# An antibody Fv against a bacterial HIT domain-containing protein

An asparagine stood out on one loop of this bacterial HIT domain-containing protein: a polar side chain set among isoleucines and prolines. That loop and its neighbours formed the site for an antibody Fv, which a script mutated, always working from the current lead. All structures and verdicts on binding came from prediction, not measurement.

Target sequence: MDCIFCKIAKKEILKEFIYKDQEMMVFPDINPIAPVHLLIMPKKHIVDFLDLEDNLLFGKLKTVIQKLIKNQKLEDRGYKIIVNGGGAQIINHLHFHLIGPLGKKVSIE

Starting Fv: VH: QVQLEQSGAEVKKPGSSVKVSCKASGPNFDDYIISWVRQAPGQGLEWMGRIVRISGYTNYAQKFQGRVTFTADKSTATSYMELRSLKSEDTAVYYCARSDIDGPPNGMEVWGLGTTVTVSS VL: DIVMTQSPLSLPVIPGEPASISCRSSQSLLDLYLNLFRDWYLQKPGQSPQLLIYLLSNRFSGVPDRFSGSGSGTDFTLTISRVEAEDVGVYYCLQLFQKARYTFGGGTKLEIK

A model of the two together, with the target as the first chain:
Amino acid sequence: MDCIFCKIAKKEILKEFIYKDQEMMVFPDINPIAPVHLLIMPKKHIVDFLDLEDNLLFGKLKTVIQKLIKNQKLEDRGYKIIVNGGGAQIINHLHFHLIGPLGKKVSIE
Amino acid sequence: QVQLEQSGAEVKKPGSSVKVSCKASGPNFDDYIISWVRQAPGQGLEWMGRIVRISGYTNYAQKFQGRVTFTADKSTATSYMELRSLKSEDTAVYYCARSDIDGPPNGMEVWGLGTTVTVSS
Amino acid sequence: DIVMTQSPLSLPVIPGEPASISCRSSQSLLDLYLNLFRDWYLQKPGQSPQLLIYLLSNRFSGVPDRFSGSGSGTDFTLTISRVEAEDVGVYYCLQLFQKARYTFGGGTKLEIK
Repeated sequence: MDCIFCKIAKKEILKEFIYKDQEMMVFPDINPIAPVHLLIMPKKHIVDFLDLEDNLLFGKLKTVIQKLIKNQKLEDRGYKIIVNGGGAQIINHLHFHLIGPLGKKVSIE
Repeated sequence: QVQLEQSGAEVKKPGSSVKVSCKASGPNFDDYIISWVRQAPGQGLEWMGRIVRISGYTNYAQKFQGRVTFTADKSTATSYMELRSLKSEDTAVYYCARSDIDGPPNGMEVWGLGTTVTVSS
Repeated sequence: DIVMTQSPLSLPVIPGEPASISCRSSQSLLDLYLNLFRDWYLQKPGQSPQLLIYLLSNRFSGVPDRFSGSGSGTDFTLTISRVEAEDVGVYYCLQLFQKARYTFGGGTKLEIK
């Protein structure tokens, strides 16, 4: 498989991780649009969000993203979580973007 | 169809500063990036840096780090490039250009007409 | 500092014939992901630059399909399958080389022979 993210997962391309475990890896976007711009993904090659059939894996992705929001101190400074699919993505390996701080539009109580 | 309106030509003395404005008009529904690109007479394009409107996040080319500041005023849809300690080598046309973030990425899709800055004693 | 070298510097072409312009980084890119962030711009005489190709191979809206982008490794290429008189101007490549920092190539002047 000729996927750049798969090569990173296999250590064929060296990358400095913000977080990784057996199933997931997290590293900064090389073209950031905010002081925090992280890519969060399974190491397993899944092409599109529509192809994510493993509910346990999705639950783990959610948990990792929630931990990153806290670790990066974004809880009340405004953040976005984005997944691109259906051809809007640059790389055909499922990944989420965590972007912030963006500032608040509403008060969170 | 977004348009970028830049401030008018300026003549400056060495050692002074210049501040060029770039106002977005037309539909401005989404977040965008404003890039600044200059072109000295008879020369190629030189990327100076960019600012992300929503985050205020800036990235400058190393050559300009410490000498240039980009700002954005969300209420007026206007971005600014201030270049300090001007030298004759800074004589150029200064362009602003816009990239959308929320659509398909990520070229500089819309360009201003340029602002001529002449630095002479 | 990264330098993007364009070749050729000048490209006289007979209308109807193909043209090819290439860019090469002066240094190896450590991150293969950077290879996707490659644009081409055209500056027609007396005009602002305009986007032709973004993300290596995607044509911007309104750009004729005779323009195509491709590349591998440190090199990438703009191809015009059949040059027309309206294609005259200076072509610039653009490459992301570090965290949101970009470098233009030096330009290729395309002119009608």

Numbering is sequential along each chain. Antibody residues are marked VH or VL, and unmarked residues belong to the target.

At the start, VH Arg50 and VL Tyr102 hydrogen-bonded to that asparagine, Asn31. CDR-H2 covered the stretch from Pro32 to Pro35, while CDR-L1 met Ile4, Ile13, Ile30, Ile90 and Ile91. VH Asp31 formed a salt bridge with Lys80, and VL Asp31 with Lys15.

## 1. VH Ser55 and VH Tyr57

VH Ser55→Arg and VH Tyr57→Ser had a strongly negative predicted effect. In CDR-H2, the serine had hydrogen-bonded to the Ile33 backbone, and the tyrosine had lain along Pro32, Ile33, Ala34 and Pro35. The mutant could not be placed reliably on the target. Losing a compact hydrogen-bonding group, a broad ring or both may have been responsible.

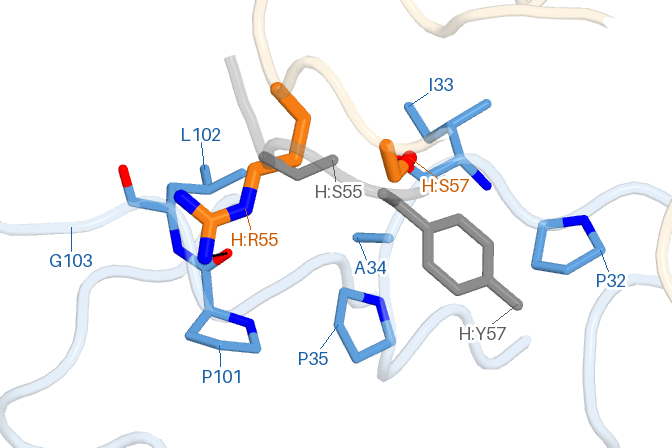
VH Ser55→Arg and VH Tyr57→Ser near target Pro32 to Pro35, with old side chains gray, new ones orange and target residues blue. Only one of the repeated predictions is pictured each time, with dashes for its possible hydrogen bonds; the text counts only contacts that most of the models share.

## 2. VH Asp102, VL Leu32 and VL Phe37

For VH Asp102→Tyr, VL Leu32→Trp and VL Phe37→Thr, the predicted effect was negative. The tyrosine gained a hydrogen bond to Lys80 and contact with Ile82, and the tryptophan left Ile13 for Ile4, Phe5 and Ile91. The small threonine, however, lost the phenylalanine's hold on Asn31 and Ile90, and VL Tyr33 lost Ile91. The new contacts apparently did not make up for the old.

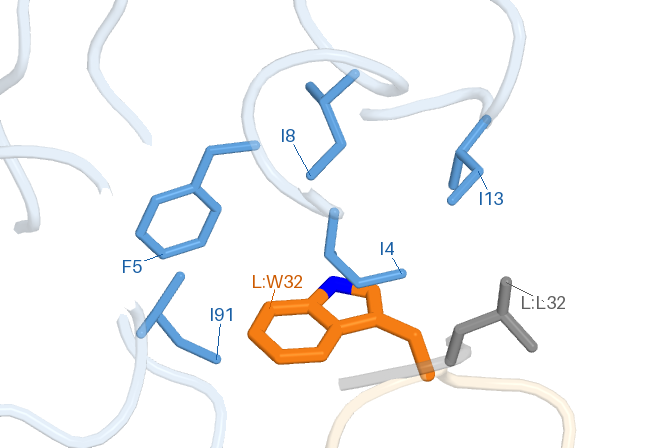
VL Leu32→Trp with target Ile4, Phe5, Ile13 and Ile91.

## 3. VH Arg50 and VL Phe37

Combining VH Arg50→Glu with VL Phe37→Ile gave a large negative predicted effect. No trustworthy complex emerged. Arginine had hydrogen-bonded to both Asn31 and the Pro32 backbone, and the shorter glutamate cannot donate to a backbone carbonyl. That was a plausible cause, although the ring beside Asn31 and Ile90 disappeared too.

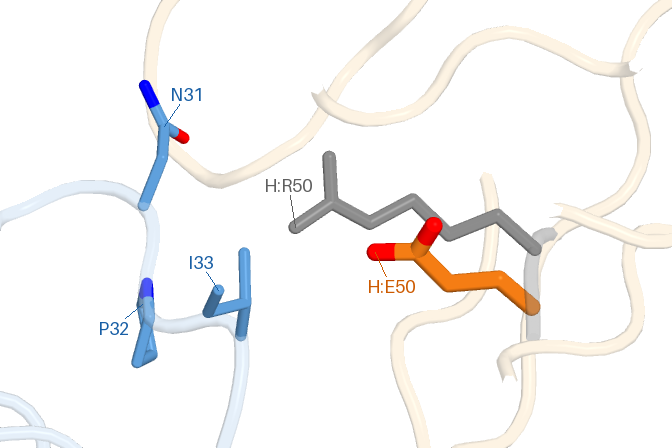
VH Arg50→Glu with target Asn31, Pro32 and Ile33.

## 4. VH Val52 and VL Leu55

The predicted effect of VH Val52→Phe with VL Leu55→Ile was strongly negative. Valine had rested against Ile33 and leucine against Ile90, but the mutant's position was too uncertain to assign contacts. Both replacements were hydrophobic, which suggested a problem of shape, perhaps a ring too large for the valine's space.

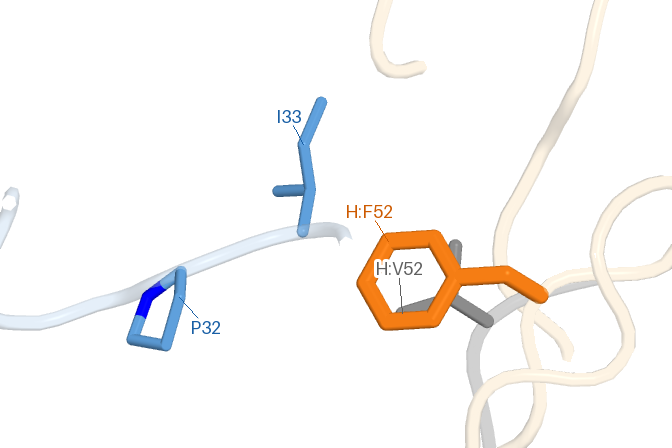
VH Val52→Phe with target Pro32 and Ile33.

## 5. VH Pro104 and VL Tyr33

VH Pro104→Lys and VL Tyr33→Leu had a positive predicted effect, and this design became the current lead. In CDR-H3, where proline had made no lasting contact, lysine hydrogen-bonded to the Ala88 backbone and lay against Ile90. In CDR-L1, leucine kept Ile30 and exchanged Ile91 for the helical residues Ile4 and Phe5, a nonpolar surface suited to it. VL Ala100 also gained contact with Pro32. Either mutation could have supplied the benefit.

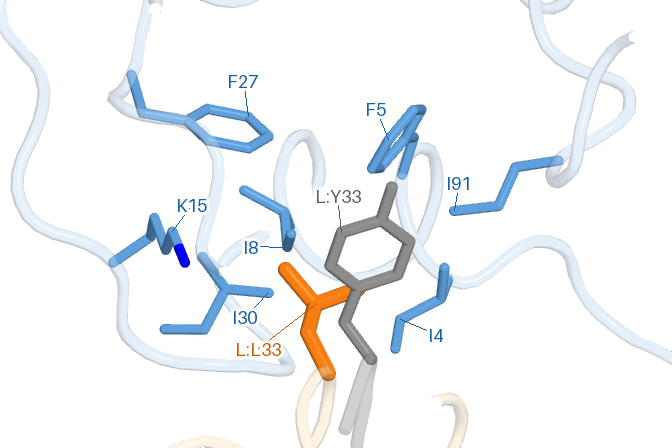
VL Tyr33→Leu with target Ile4, Phe5, Ile30 and Ile91.

## 6. VH Asn106 and VL Leu30

With VH Asn106→Lys and VL Leu30→Thr, the predicted effect was positive, and both were carried forward. Neither position touched the target consistently, before or after. VL Leu96 gained contact with Ile30, possibly through a shift in the loops, but the contacts offered no direct explanation.

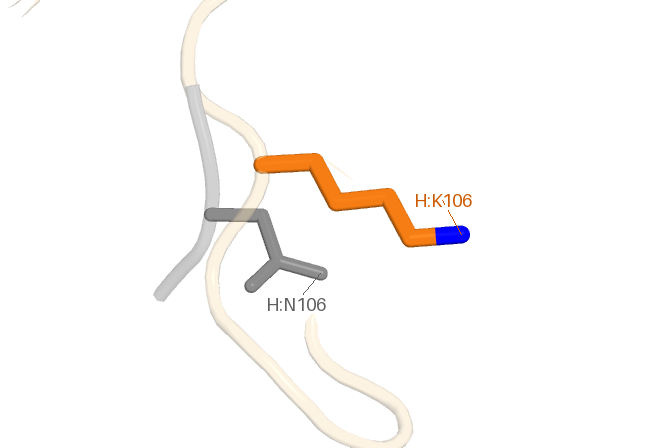
VH Asn106→Lys, with no target residue near enough to be drawn.

## 7. VH Asp31 and VL Leu96

VH Asp31→Glu and VL Leu96→Ile produced a large negative predicted effect. Glutamate preserved the salt bridge to Lys80. In CDR-L3, however, isoleucine lost the leucine's contact with Ile30 and only grazed Asn31. VL Phe37 and VL Tyr102 also let go of Asn31, and VL Ala100 of Pro32. Branching closer to the backbone may have unsettled the whole cluster around the asparagine.

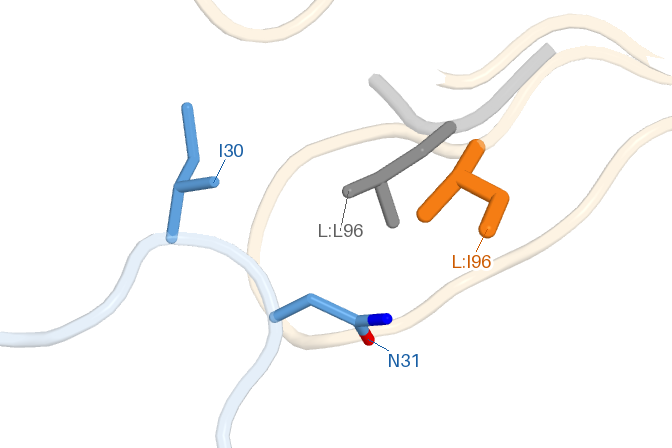
VL Leu96→Ile with target Ile30 and Asn31.

## 8. VH Tyr57 and VH Gly103

The pair VH Tyr57→Glu and VH Gly103→Met was negative in its predicted effect. Methionine packed against Ile82 and Asn84, where glycine had offered little. Of the tyrosine's partners, glutamate retained only Ala34, and contacts elsewhere with Ile30, Pro32 and Gln89 were lost. A carboxylate was probably a poor cover for this nonpolar stretch.

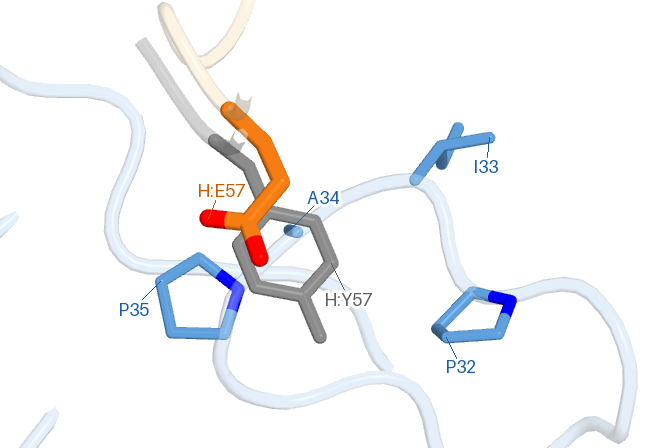
VH Tyr57→Glu with target Pro32, Ile33, Ala34 and Pro35.

## 9. VH Val52 and VH Gly103

A negative predicted effect followed VH Val52→Glu and VH Gly103→Asn. Asparagine reached Ile82 and His97. Glutamate still touched Ile33, but brought charge to a hydrophobic contact. VH Ser55 lost its hydrogen bond to the Ile33 backbone, and contacts with Gln89 and Ile90 also lapsed. As in design 8, filling the glycine position accompanied losses elsewhere.

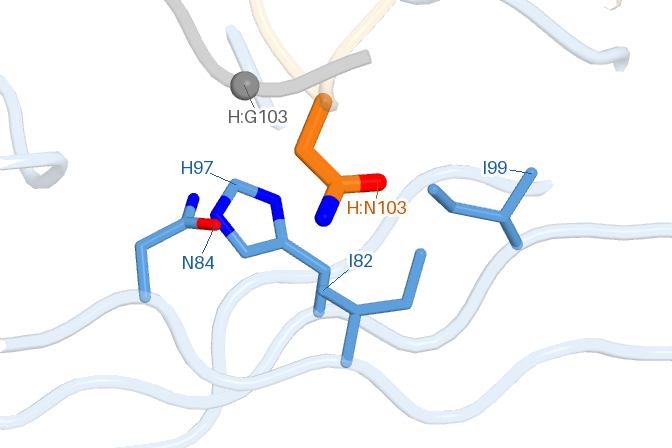
VH Gly103→Asn near target Ile82, Asn84 and His97, with the old binder laid onto the new pose.

## 10. VL Phe37, VL Leu96 and VL Ala100

Together, VL Phe37→Tyr, VL Leu96→Val and VL Ala100→Asp had a negative predicted effect. Tyrosine kept Ile30 and Asn31 but not Ile90, and aspartate stayed against Pro32. Valine, like isoleucine earlier, lost Ile30 and scarcely reached Asn31, again suggesting that β-branching fitted poorly here. VH Ile101 also lost Ile33.

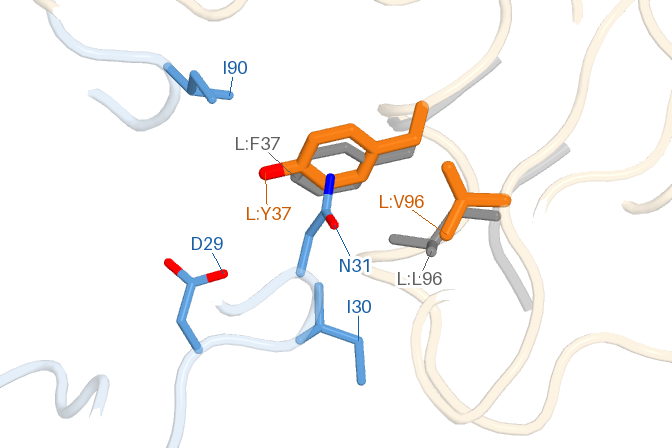
VL Phe37→Tyr and VL Leu96→Val with target Ile30, Asn31 and Ile90.

## 11. VH Lys104 and VL Leu34

The predicted effect of VH Lys104→Ile and VL Leu34→Val was about neutral, so the current lead stayed. Valine maintained the contact with Ile30. Isoleucine kept Ile90 but gave up Ala88 and Gln89, while VH Pro105 lost Ile90. The lysine's charge and reach therefore seemed dispensable, at least in this pairing.

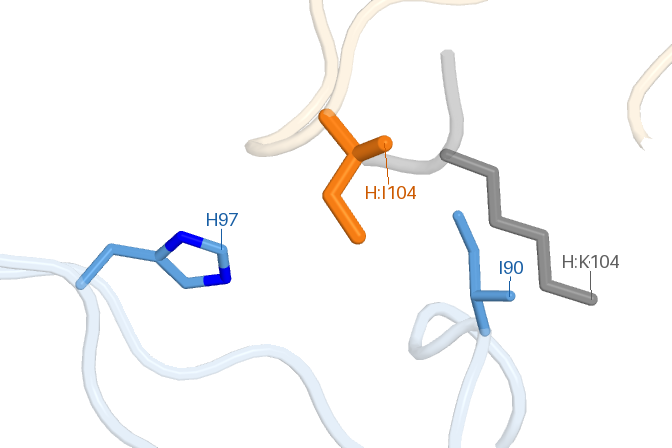
VH Lys104→Ile near target Ile90 and His97, with the old binder laid onto the new pose.

## 12. VH Arg53 and VL Leu32

VH Arg53→Val with VL Leu32→Pro gave a positive predicted effect and became the current lead. Neither residue at VH 53 made a stable contact. Proline kept the leucine's partner, Ile13, and added Ile4. Its compact ring may have suited these isoleucines while stiffening CDR-L1, although an indirect contribution from the valine could not be excluded.

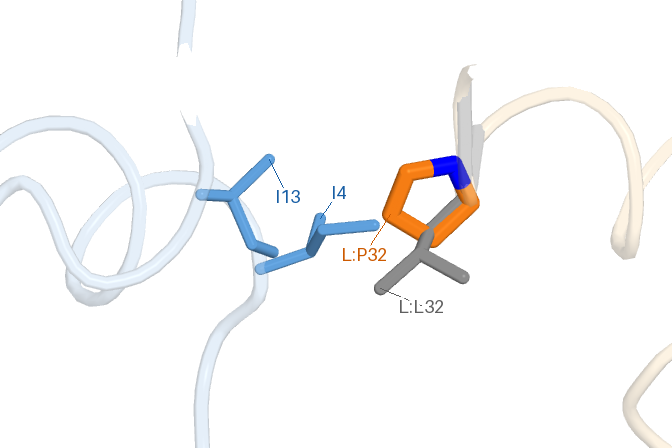
VL Leu32→Pro with target Ile4 and Ile13.

## 13. VH Ile33 and VL Leu36

For VH Ile33→Thr and VL Leu36→Gly, the predicted effect was negative. Threonine lost a marginal contact with the target's Ile33, and glycine had no side chain to replace the leucine against Ile91. VH Arg50 also lost its hydrogen bond to Asn31. Removing hydrophobic bulk may thus have loosened polar contacts as well.

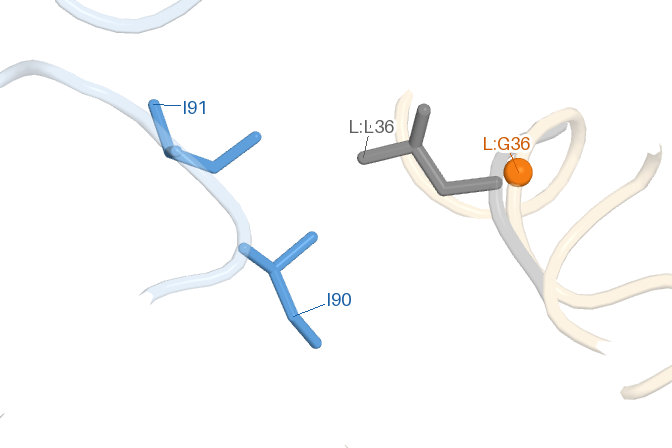
VL Leu36→Gly with target Ile90 and Ile91.

## 14. VH Asn59 and VH Pro105

Introducing VH Asn59→Tyr and VH Pro105→Trp had a negative predicted effect. Tyrosine turned a faint contact with Pro32 into packing and a hydrogen bond to its backbone. Tryptophan, despite its size, only brushed Asn31 and Ile90, whereas proline had sat against Ile90. Losing the proline's fit or rigidity probably outweighed the gain.

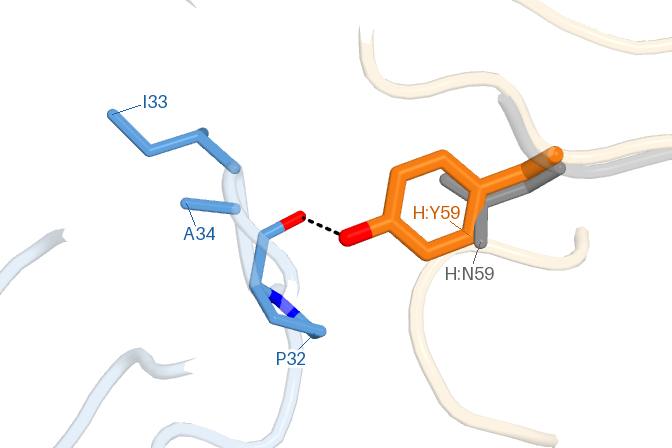
VH Asn59→Tyr with target Pro32, Ile33 and Ala34.

## 15. VH Tyr57 and VL Leu33

The predicted effect was negative for VH Tyr57→Lys with VL Leu33→Phe. Phenylalanine added Ile8, Phe27 and Ile30 to the leucine's partners, Ile4 and Phe5. Lysine ran along Pro32, Ile33 and Ala34 but missed Pro35, and VL Ala100 lost Pro32. A flexible chain likely replaced the flat tyrosine imperfectly, leaving the phenylalanine's own value unresolved.

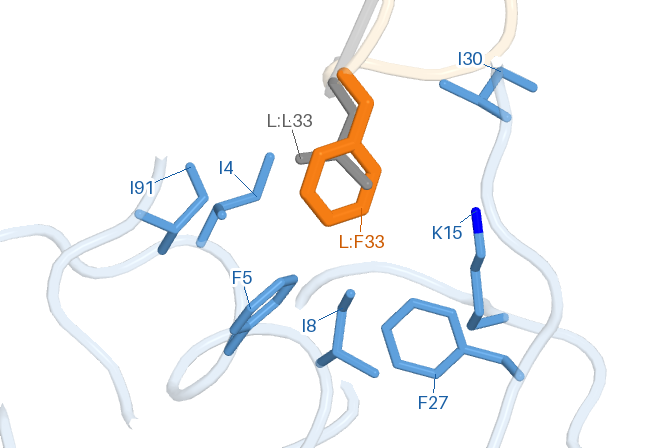
VL Leu33→Phe with target Ile4, Phe5, Ile8, Phe27 and Ile30.

## 16. VH Gly56, VH Glu109 and VL Phe37

VH Gly56→Asp, VH Glu109→Asp and VL Phe37→Tyr had a positive predicted effect, and all were retained. Neither VH position engaged the target before or after. Tyrosine again held Ile30 and Asn31 without Ile90, and VH Lys104 lost a backbone hydrogen bond with Ala88. These contacts did not explain the gain. The result did suggest that design 10 had suffered from its other mutations.

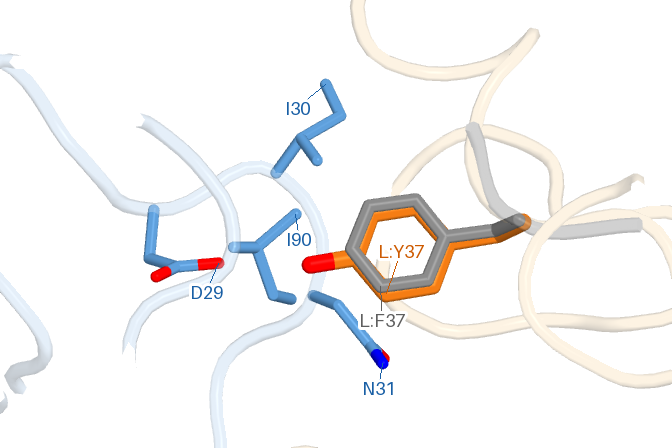
VL Phe37→Tyr with target Asp29, Ile30, Asn31 and Ile90.

## 17. VL Leu55 and VL Leu96

VL Leu55→Met and VL Leu96→Trp carried a negative predicted effect. Methionine kept the contact with Ile90, and VH Ile54 gained one with Leu102. Tryptophan stayed against Asn31 but traded the leucine's packing on Ile30 for a hydrogen bond to its backbone. As with isoleucine and valine, losing that packing may have been costly.

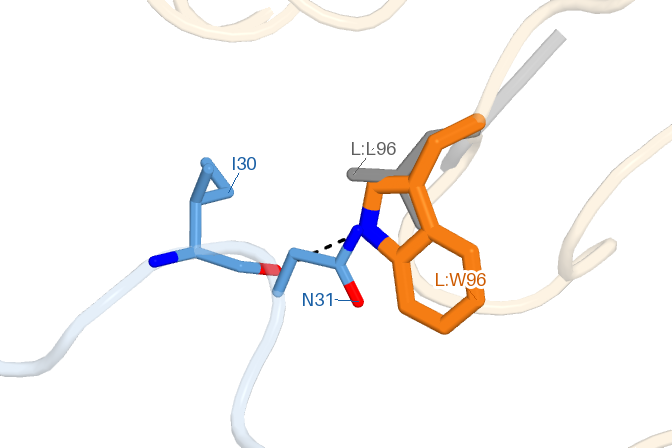
VL Leu96→Trp with target Ile30 and Asn31.

## What the target wants from a binder

Design 16 was the best overall, with a confidently modelled interface and predicted binding far better than the start. It carried VH Arg53→Val, Gly56→Asp, Pro104→Lys, Asn106→Lys and Glu109→Asp, together with VL Leu30→Thr, Leu32→Pro, Tyr33→Leu and Phe37→Tyr.

Final Fv: VH: QVQLEQSGAEVKKPGSSVKVSCKASGPNFDDYIISWVRQAPGQGLEWMGRIVVISDYTNYAQKFQGRVTFTADKSTATSYMELRSLKSEDTAVYYCARSDIDGKPKGMDVWGLGTTVTVSS VL: DIVMTQSPLSLPVIPGEPASISCRSSQSLTDPLLNLYRDWYLQKPGQSPQLLIYLLSNRFSGVPDRFSGSGSGTDFTLTISRVEAEDVGVYYCLQLFQKARYTFGGGTKLEIK

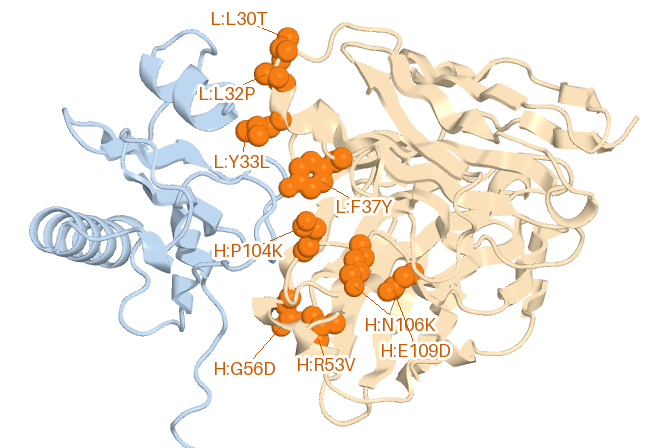
The final complex, with the target pale blue, the binder pale orange and side chains that differ from the start as orange spheres.

Mutations always came in groups, so preferences at single positions remain inferences. The predictions favored hydrogen bonds to Asn31 from VH Arg50 and VL Tyr102, flanked by leucine at VL 96 and an aromatic ring at VL 37. Along Pro32 to Pro35, they favored a small hydrophobic residue at VH 52, serine at VH 55 and tyrosine at VH 57.

Nonpolar side chains covered the rest: VL Pro32 and VL Leu33 at the Ile4 patch, VL Leu34 on Ile30, VH Ile101 on Ile33, VL Leu36 on Ile91, and VL Leu55 and VH Pro105 on Ile90. Acidic residues met lysines, with VL Asp31 at Lys15 and VH Asp30 at Lys105.

The predictions argued against charge at VH 52 or VH 57, charge reversal at VH 50, β-branching or tryptophan at VL 96, and stripping bulk from VL 36 or VL 37. New contacts generally did not pay when they came at the expense of the fit around the Asn31 loop.